The binder covers a largely helical surface of an MmcQ/YjbR family DNA-binding protein from the Terrabacteria group. A hydrophobic patch lies at the centre, with a loop tryptophan at one edge and a row of acidic side chains at another.

Target sequence: MRTRQEVIDFCLSLDDTYEDYPFHDFNWTVMRHKGNKKMFAAIYEHMGNIWVNVKCDPNLTYMWRSAYESVVPAYHMNKWHWNSIILDGSIPTDEIKNMIDDSFELTKPKKRGKSDDRKDSRNAKGV

Starting minibinder, 91 residues: GLDLAPDDAKRQNELMAEMAAHVAQVASDAFFPGEGASTPAEQLAASAEMGEIYVEIKQIYKRNGHLEAAYELLRLLLRIFRQIREAAEAQ

Binder residues M19, M50, Y54, L74 and L77 gather around the target's M63. The binder's second helix follows the target from P58 to A67 and also reaches W80, while its third helix presents arginines to the target's D57, E95, D101 and D102.

All structures and outcomes here are computed predictions, untested in the laboratory. Each mutant is made from, and compared with, the parent sequence, meaning the best design up to that point.

## Mutant 1: P40E

P40E, in the binder's second helix, is predicted to boost binding greatly. Proline has no lasting contact with the target, whereas glutamate lies against the target's W80. The longer side chain may extend the interface, and removing proline may also suit the helix. P40E joins the parent sequence.

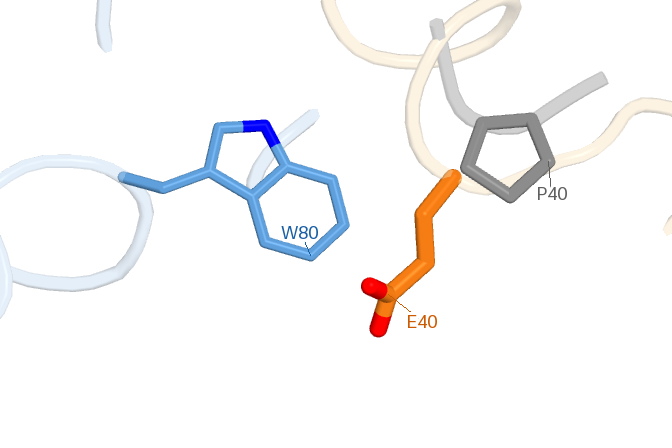
P40E beside target W80, with the old side chain in gray, the new one in orange and the target in blue. The close-ups each come from a single predicted structure, whose polar contacts are dashed; the text counts only contacts that most of the models share.

## Mutant 2: S47V

With S47V, the design is far less likely to bind, by the model. The serine, in the second helix, hydrogen bonds to the target backbone at P58 and N59. The valine mutant cannot be placed reliably, so it offers no contacts to compare. Valine lacks the hydroxyl, and its branched side chain may be too bulky so close to the target's backbone.

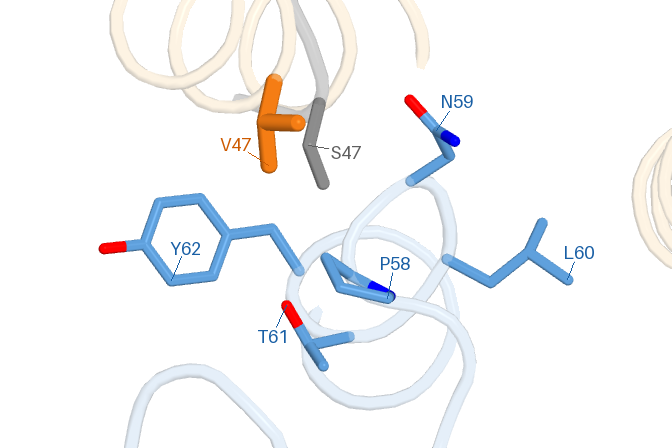
S47V beside the target stretch from P58 to Y62.

## Mutant 3: Y54L and R85I

Together, Y54L and R85I diminish predicted binding. Binder R85 forms salt bridges with the target's D57 and D102, which isoleucine exchanges for a nonpolar contact with L60. Leucine at 54 stays on target M63 but trades A67 for S66. The whole binder shifts, gaining contacts early in its second helix and losing those of its M19, K58 and Y71. The missing charge is a plausible cause, though this mutant cannot separate the mutations.

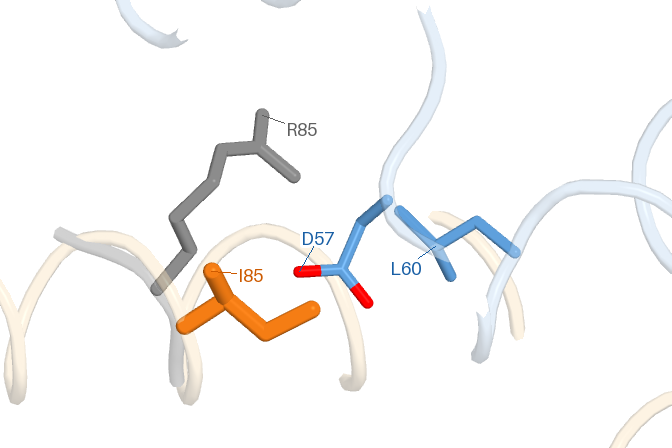
R85I near target D57 and L60, with the old binder laid onto the new pose.

## Mutant 4: L78R

L78R makes the design much more likely to bind, by the model. Leucine at this third-helix position touches the target's L60 and W64. Arginine still meets L60, reaches N98 and forms a salt bridge with D102. Binder R82 and R85 release D102, and R82 turns to target E105.

The position borders both hydrophobic and acidic surface, which probably suits arginine's hydrocarbon stem and charged tip. L78R is carried forward.

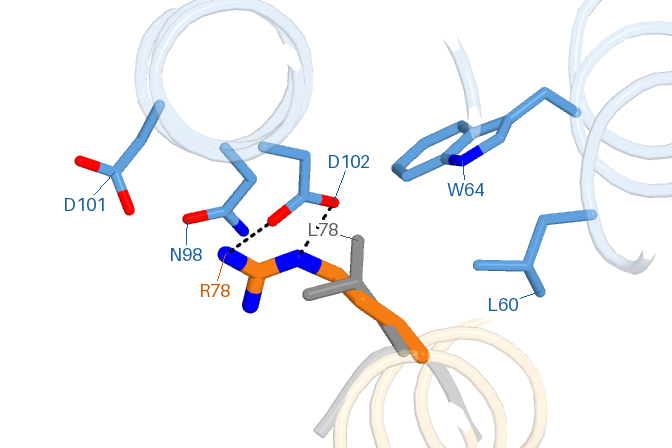
L78R among target L60, W64, N98, D101 and D102.

## Mutant 5: Y54F and Y71P

Combining Y54F with Y71P is expected to diminish binding. Phenylalanine at 54 retains the target's M63 and A67 but loses S66. At 71, a tyrosine resting against target A67 and Y68 gives way to a proline that only grazes Y68 and E95. Proline can also disturb the third helix, making it the likelier culprit, although it is not tested alone.

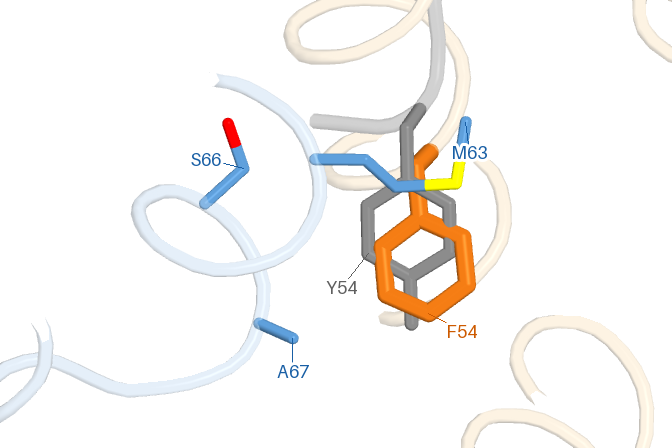
Y54F against target M63, S66 and A67.

## Mutant 6: S47A and Y71F

The pairing of S47A and Y71F leaves predicted binding about the same, so the parent sequence stands. Alanine cannot hydrogen bond to the backbone of target P58, while phenylalanine preserves the ring contacts with target A67 and Y68. Neither hydroxyl appears essential, which suggests that valine's trouble at binder position 47 is its shape.

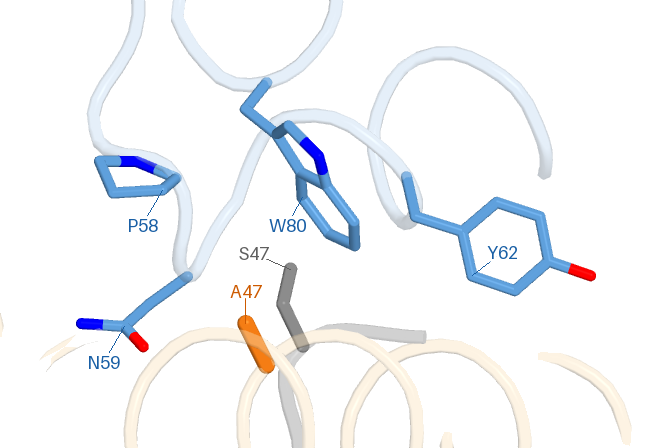
S47A near target P58, N59, Y62 and W80.

## Mutant 7: S47A and A48E

A mutant carrying S47A and A48E is about as likely to bind as the parent sequence, by the model. The hydrogen bond to target P58 disappears again, and binder residue 48 switches from the target's Y62 to W80. Each mutation may be neutral, or their effects may cancel. Neither is kept.

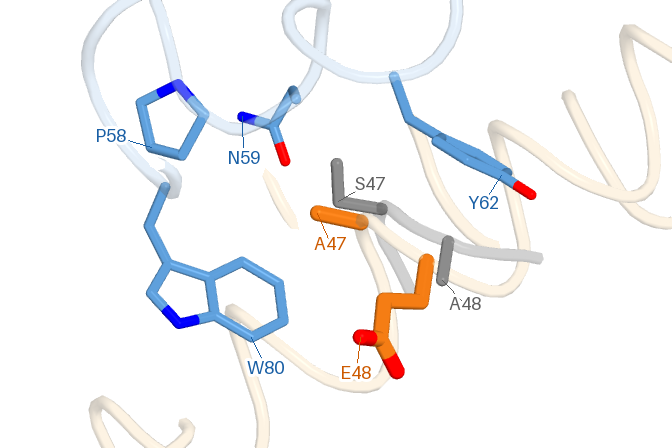
S47A and A48E with target P58, N59, Y62 and W80.

## Mutant 8: L74M

L74M has little effect on modelled binding and is set aside. Both side chains reach from the third helix to the target's M63 and W64, and small gains and losses occur elsewhere. This part of the patch seems content with either medium-sized hydrophobic residue.

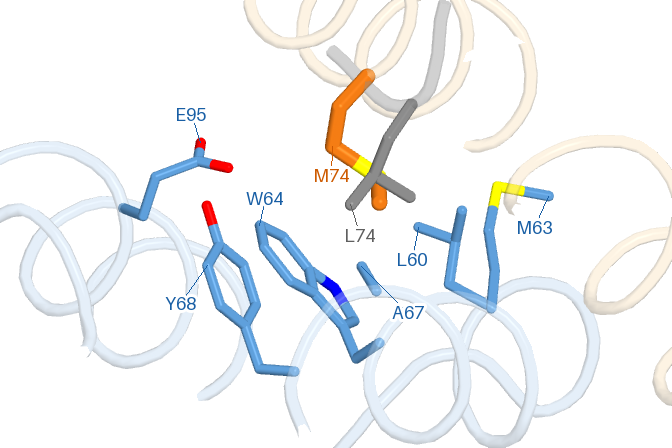
L74M beside target M63, W64 and their neighbours.

## Mutant 9: L44W

Predicted binding holds steady with L44W, and the parent sequence keeps its leucine. That second-helix residue touches both Y62 and W80 of the target, whereas tryptophan touches only W80. A larger side chain does not necessarily engage more of the target.

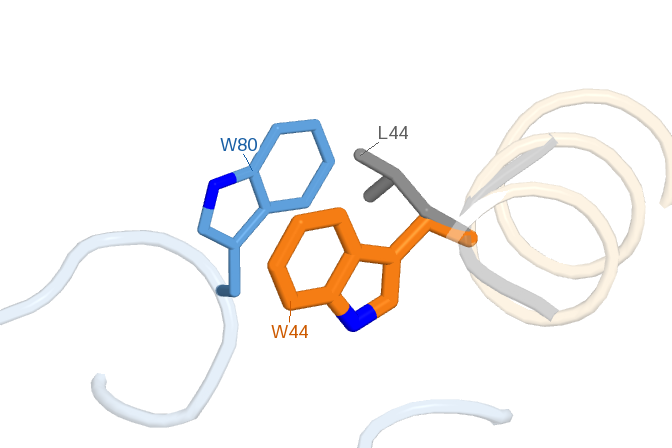
L44W near target W80, with the old binder laid onto the new pose.

## Mutant 10: R82Y

R82Y neither boosts nor diminishes predicted binding appreciably, and is not retained. Arginine, in the third helix, forms salt bridges with target D101 and E105. Tyrosine instead hydrogen bonds to the backbone of target D57 and settles against L60, D102 and L106. The new contacts may replace the old, or the position may simply contribute little.

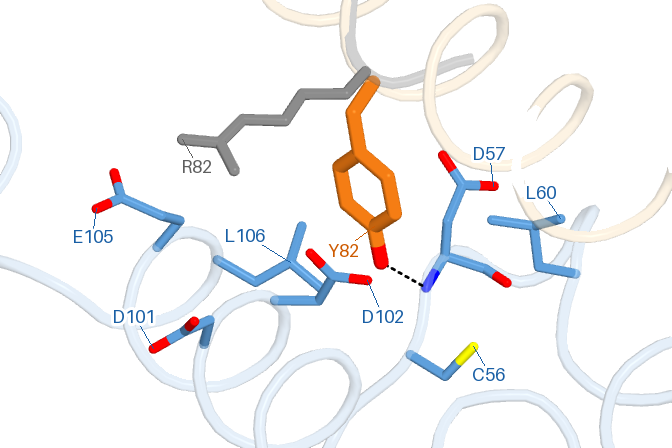
R82Y among target D57, L60, D101, D102, E105 and L106.

## Mutant 11: F81R

F81R sharply diminishes modelled binding. The phenylalanine, in the third helix, covers the target's N59 and L60. Arginine keeps these partners and adds a salt bridge to D57 and a hydrogen bond to N59, while binder M50 loses touch with N59.

The contacts alone do not explain so large a drop. One possibility is that stripping water from a charged group here costs more than the new bonds repay.

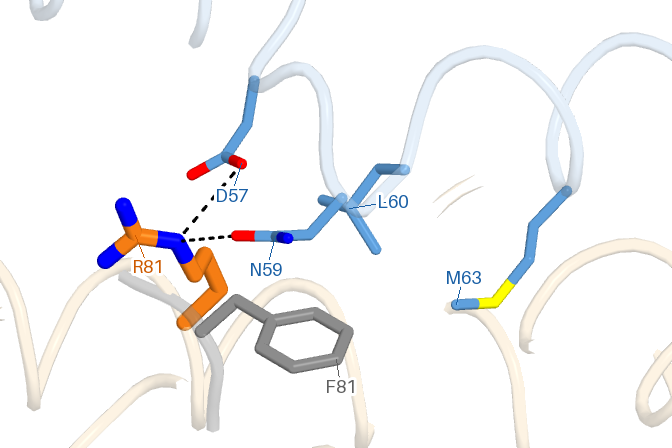
F81R with target D57, N59, L60 and M63.

## Mutant 12: Y71M and R78L

Introducing Y71M and R78L makes the design far less likely to bind, by the model. Methionine at 71 loses target A67 and scarcely reaches Y68. Leucine at 78 returns to target L60 and W64, giving up the D102 salt bridge, which binder R82 takes over. Since this undoes the large gain of mutant 4, R78L probably explains much of the loss, though Y71M may add to it.

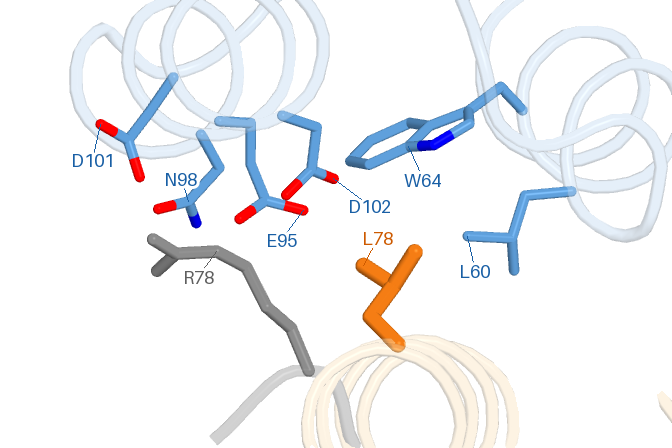
R78L among target L60, W64, E95, N98, D101 and D102.

## Mutant 13: Q43M

With Q43M, expected binding is essentially unchanged, and glutamine stays. Glutamine leans on the target's W80 from the second helix, while methionine finds no consistent partner. This particular contact at the rim therefore appears dispensable.

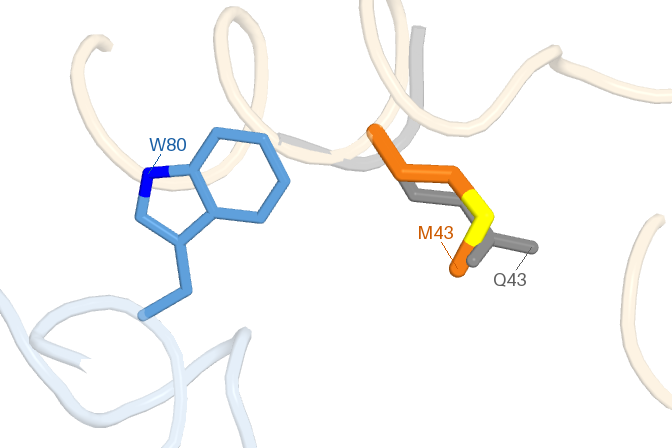
Q43M near target W80.

## Mutant 14: M50W

M50W is predicted to diminish binding severely. Methionine, in the second helix, lies against target N59. Tryptophan meets M63 instead, and binder M19 loses its own contact with that target residue. The rigid indole probably crowds a region that the binder already fills well.

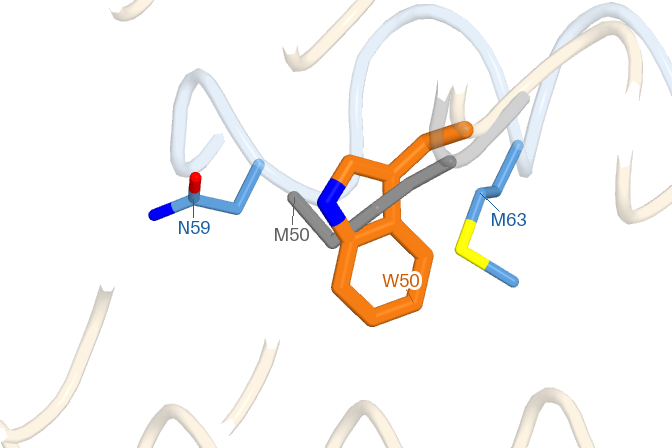
M50W beside target N59 and M63.

## Mutant 15: V26P and F81Y

By the model, V26P with F81Y is much less likely to bind. Valine rests on target N59, which proline hardly reaches. Tyrosine at 81 still covers target N59 and L60, but binder M19 and M50 lose their contacts with M63 and N59, respectively. Proline may distort the first helix, and the added hydroxyl may be unwelcome where arginine also fares poorly. Their shares cannot be separated.

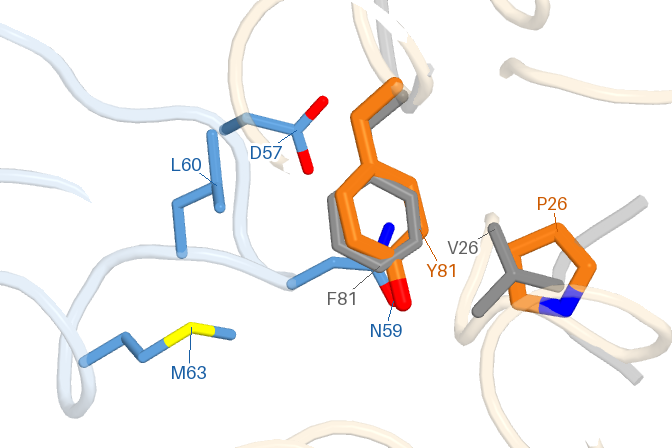
F81Y and V26P with target D57, N59, L60 and M63.

## Mutant 16: R82V

R82V makes no real difference to predicted binding and is not adopted. Valine gives up the salt bridges to target D101 and E105 and merely brushes D102. With arginine, tyrosine and valine faring alike, binder position 82 seems to matter little, perhaps because water competes well for salt bridges at an interface's edge.

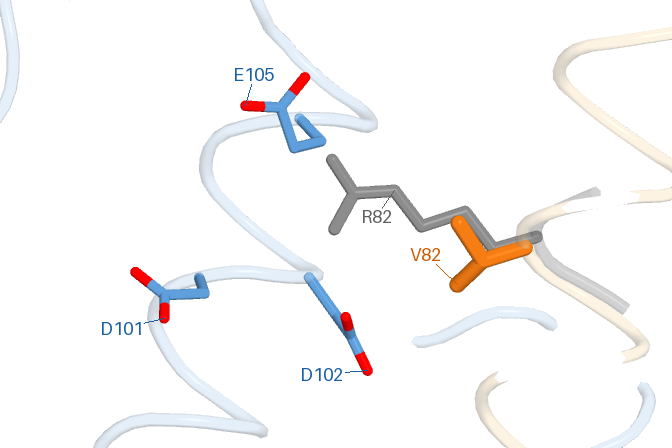
R82V near target D101, D102 and E105.

## Mutant 17: Y54L

On its own, Y54L leaves the design about as likely to bind, by the model, and the tyrosine remains. Leucine holds on to target M63 but loses S66 and A67, apparently at little cost. This points to R85I as the main liability in mutant 3, although the parent sequence differs between the two comparisons.

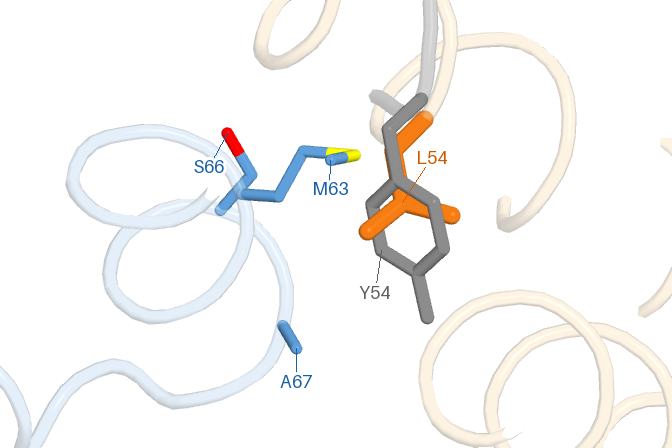
Y54L with target M63, S66 and A67.

## Mutant 18: A48Q and V55G

A48Q and V55G, both in the second helix, together boost predicted binding. Alanine only touches the target's Y62, whereas glutamine also hydrogen bonds to it. Glycine gives up most of valine's contact with target S66. Elsewhere, binder K58 settles against target A67, and binder F81 reaches target M63.

The hydrogen bond may help, and removing valine may let the helix sit closer, but neither mutation is tested alone. Both enter the parent sequence.

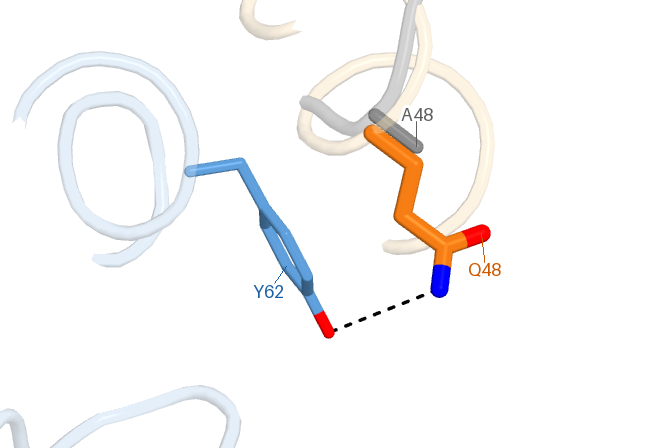
A48Q beside target Y62.

## What the target wants

Mutant 18 is the best design overall. It carries P40E, A48Q, V55G and L78R, has a confidently predicted interface, and is far more likely to bind than the starting design, by the model.

Final sequence: GLDLAPDDAKRQNELMAEMAAHVAQVASDAFFPGEGASTEAEQLAASQEMGEIYGEIKQIYKRNGHLEAAYELLRLLRRIFRQIREAAEAQ

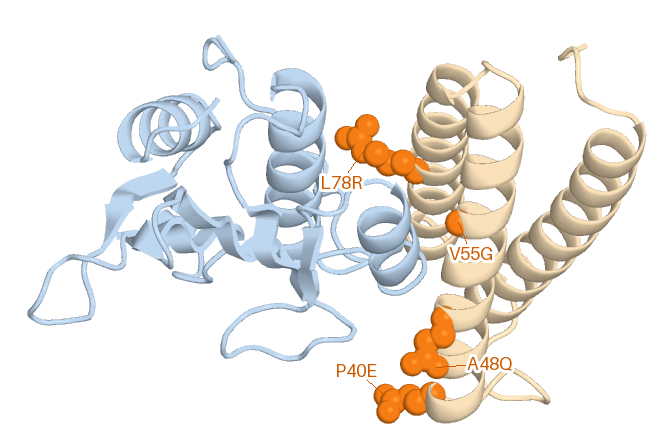
The final complex, with the target in pale blue, the binder in pale orange and the side chains that differ from the start as orange spheres.

The predictions favor a close-fitting hydrophobic centre, with binder M19, M50, Y54, L74, L77 and F81 around the target's M63. Methionine suits position 50 and phenylalanine suits 81, while 54 also accepts leucine and 74 methionine. An aromatic ring at 71 appears to suit target A67 and Y68.

Toward the acidic edge, they favor arginine at binder position 78, spanning target L60 and D102, and probably at 85, facing D57. Along the second helix, they favor a small residue at 47, glutamine at 48 together with glycine at 55, and glutamate over proline at 40, even though its contact with target W80 does not persist in the final complex. Binder positions 43, 44 and 82 tolerate the replacements tried.

The changes to avoid, by the model, are valine's branching at 47, tryptophan's bulk at 50, a positive charge at 81, loss of the arginine at 78 and, less certainly, proline at helical positions 26 and 71.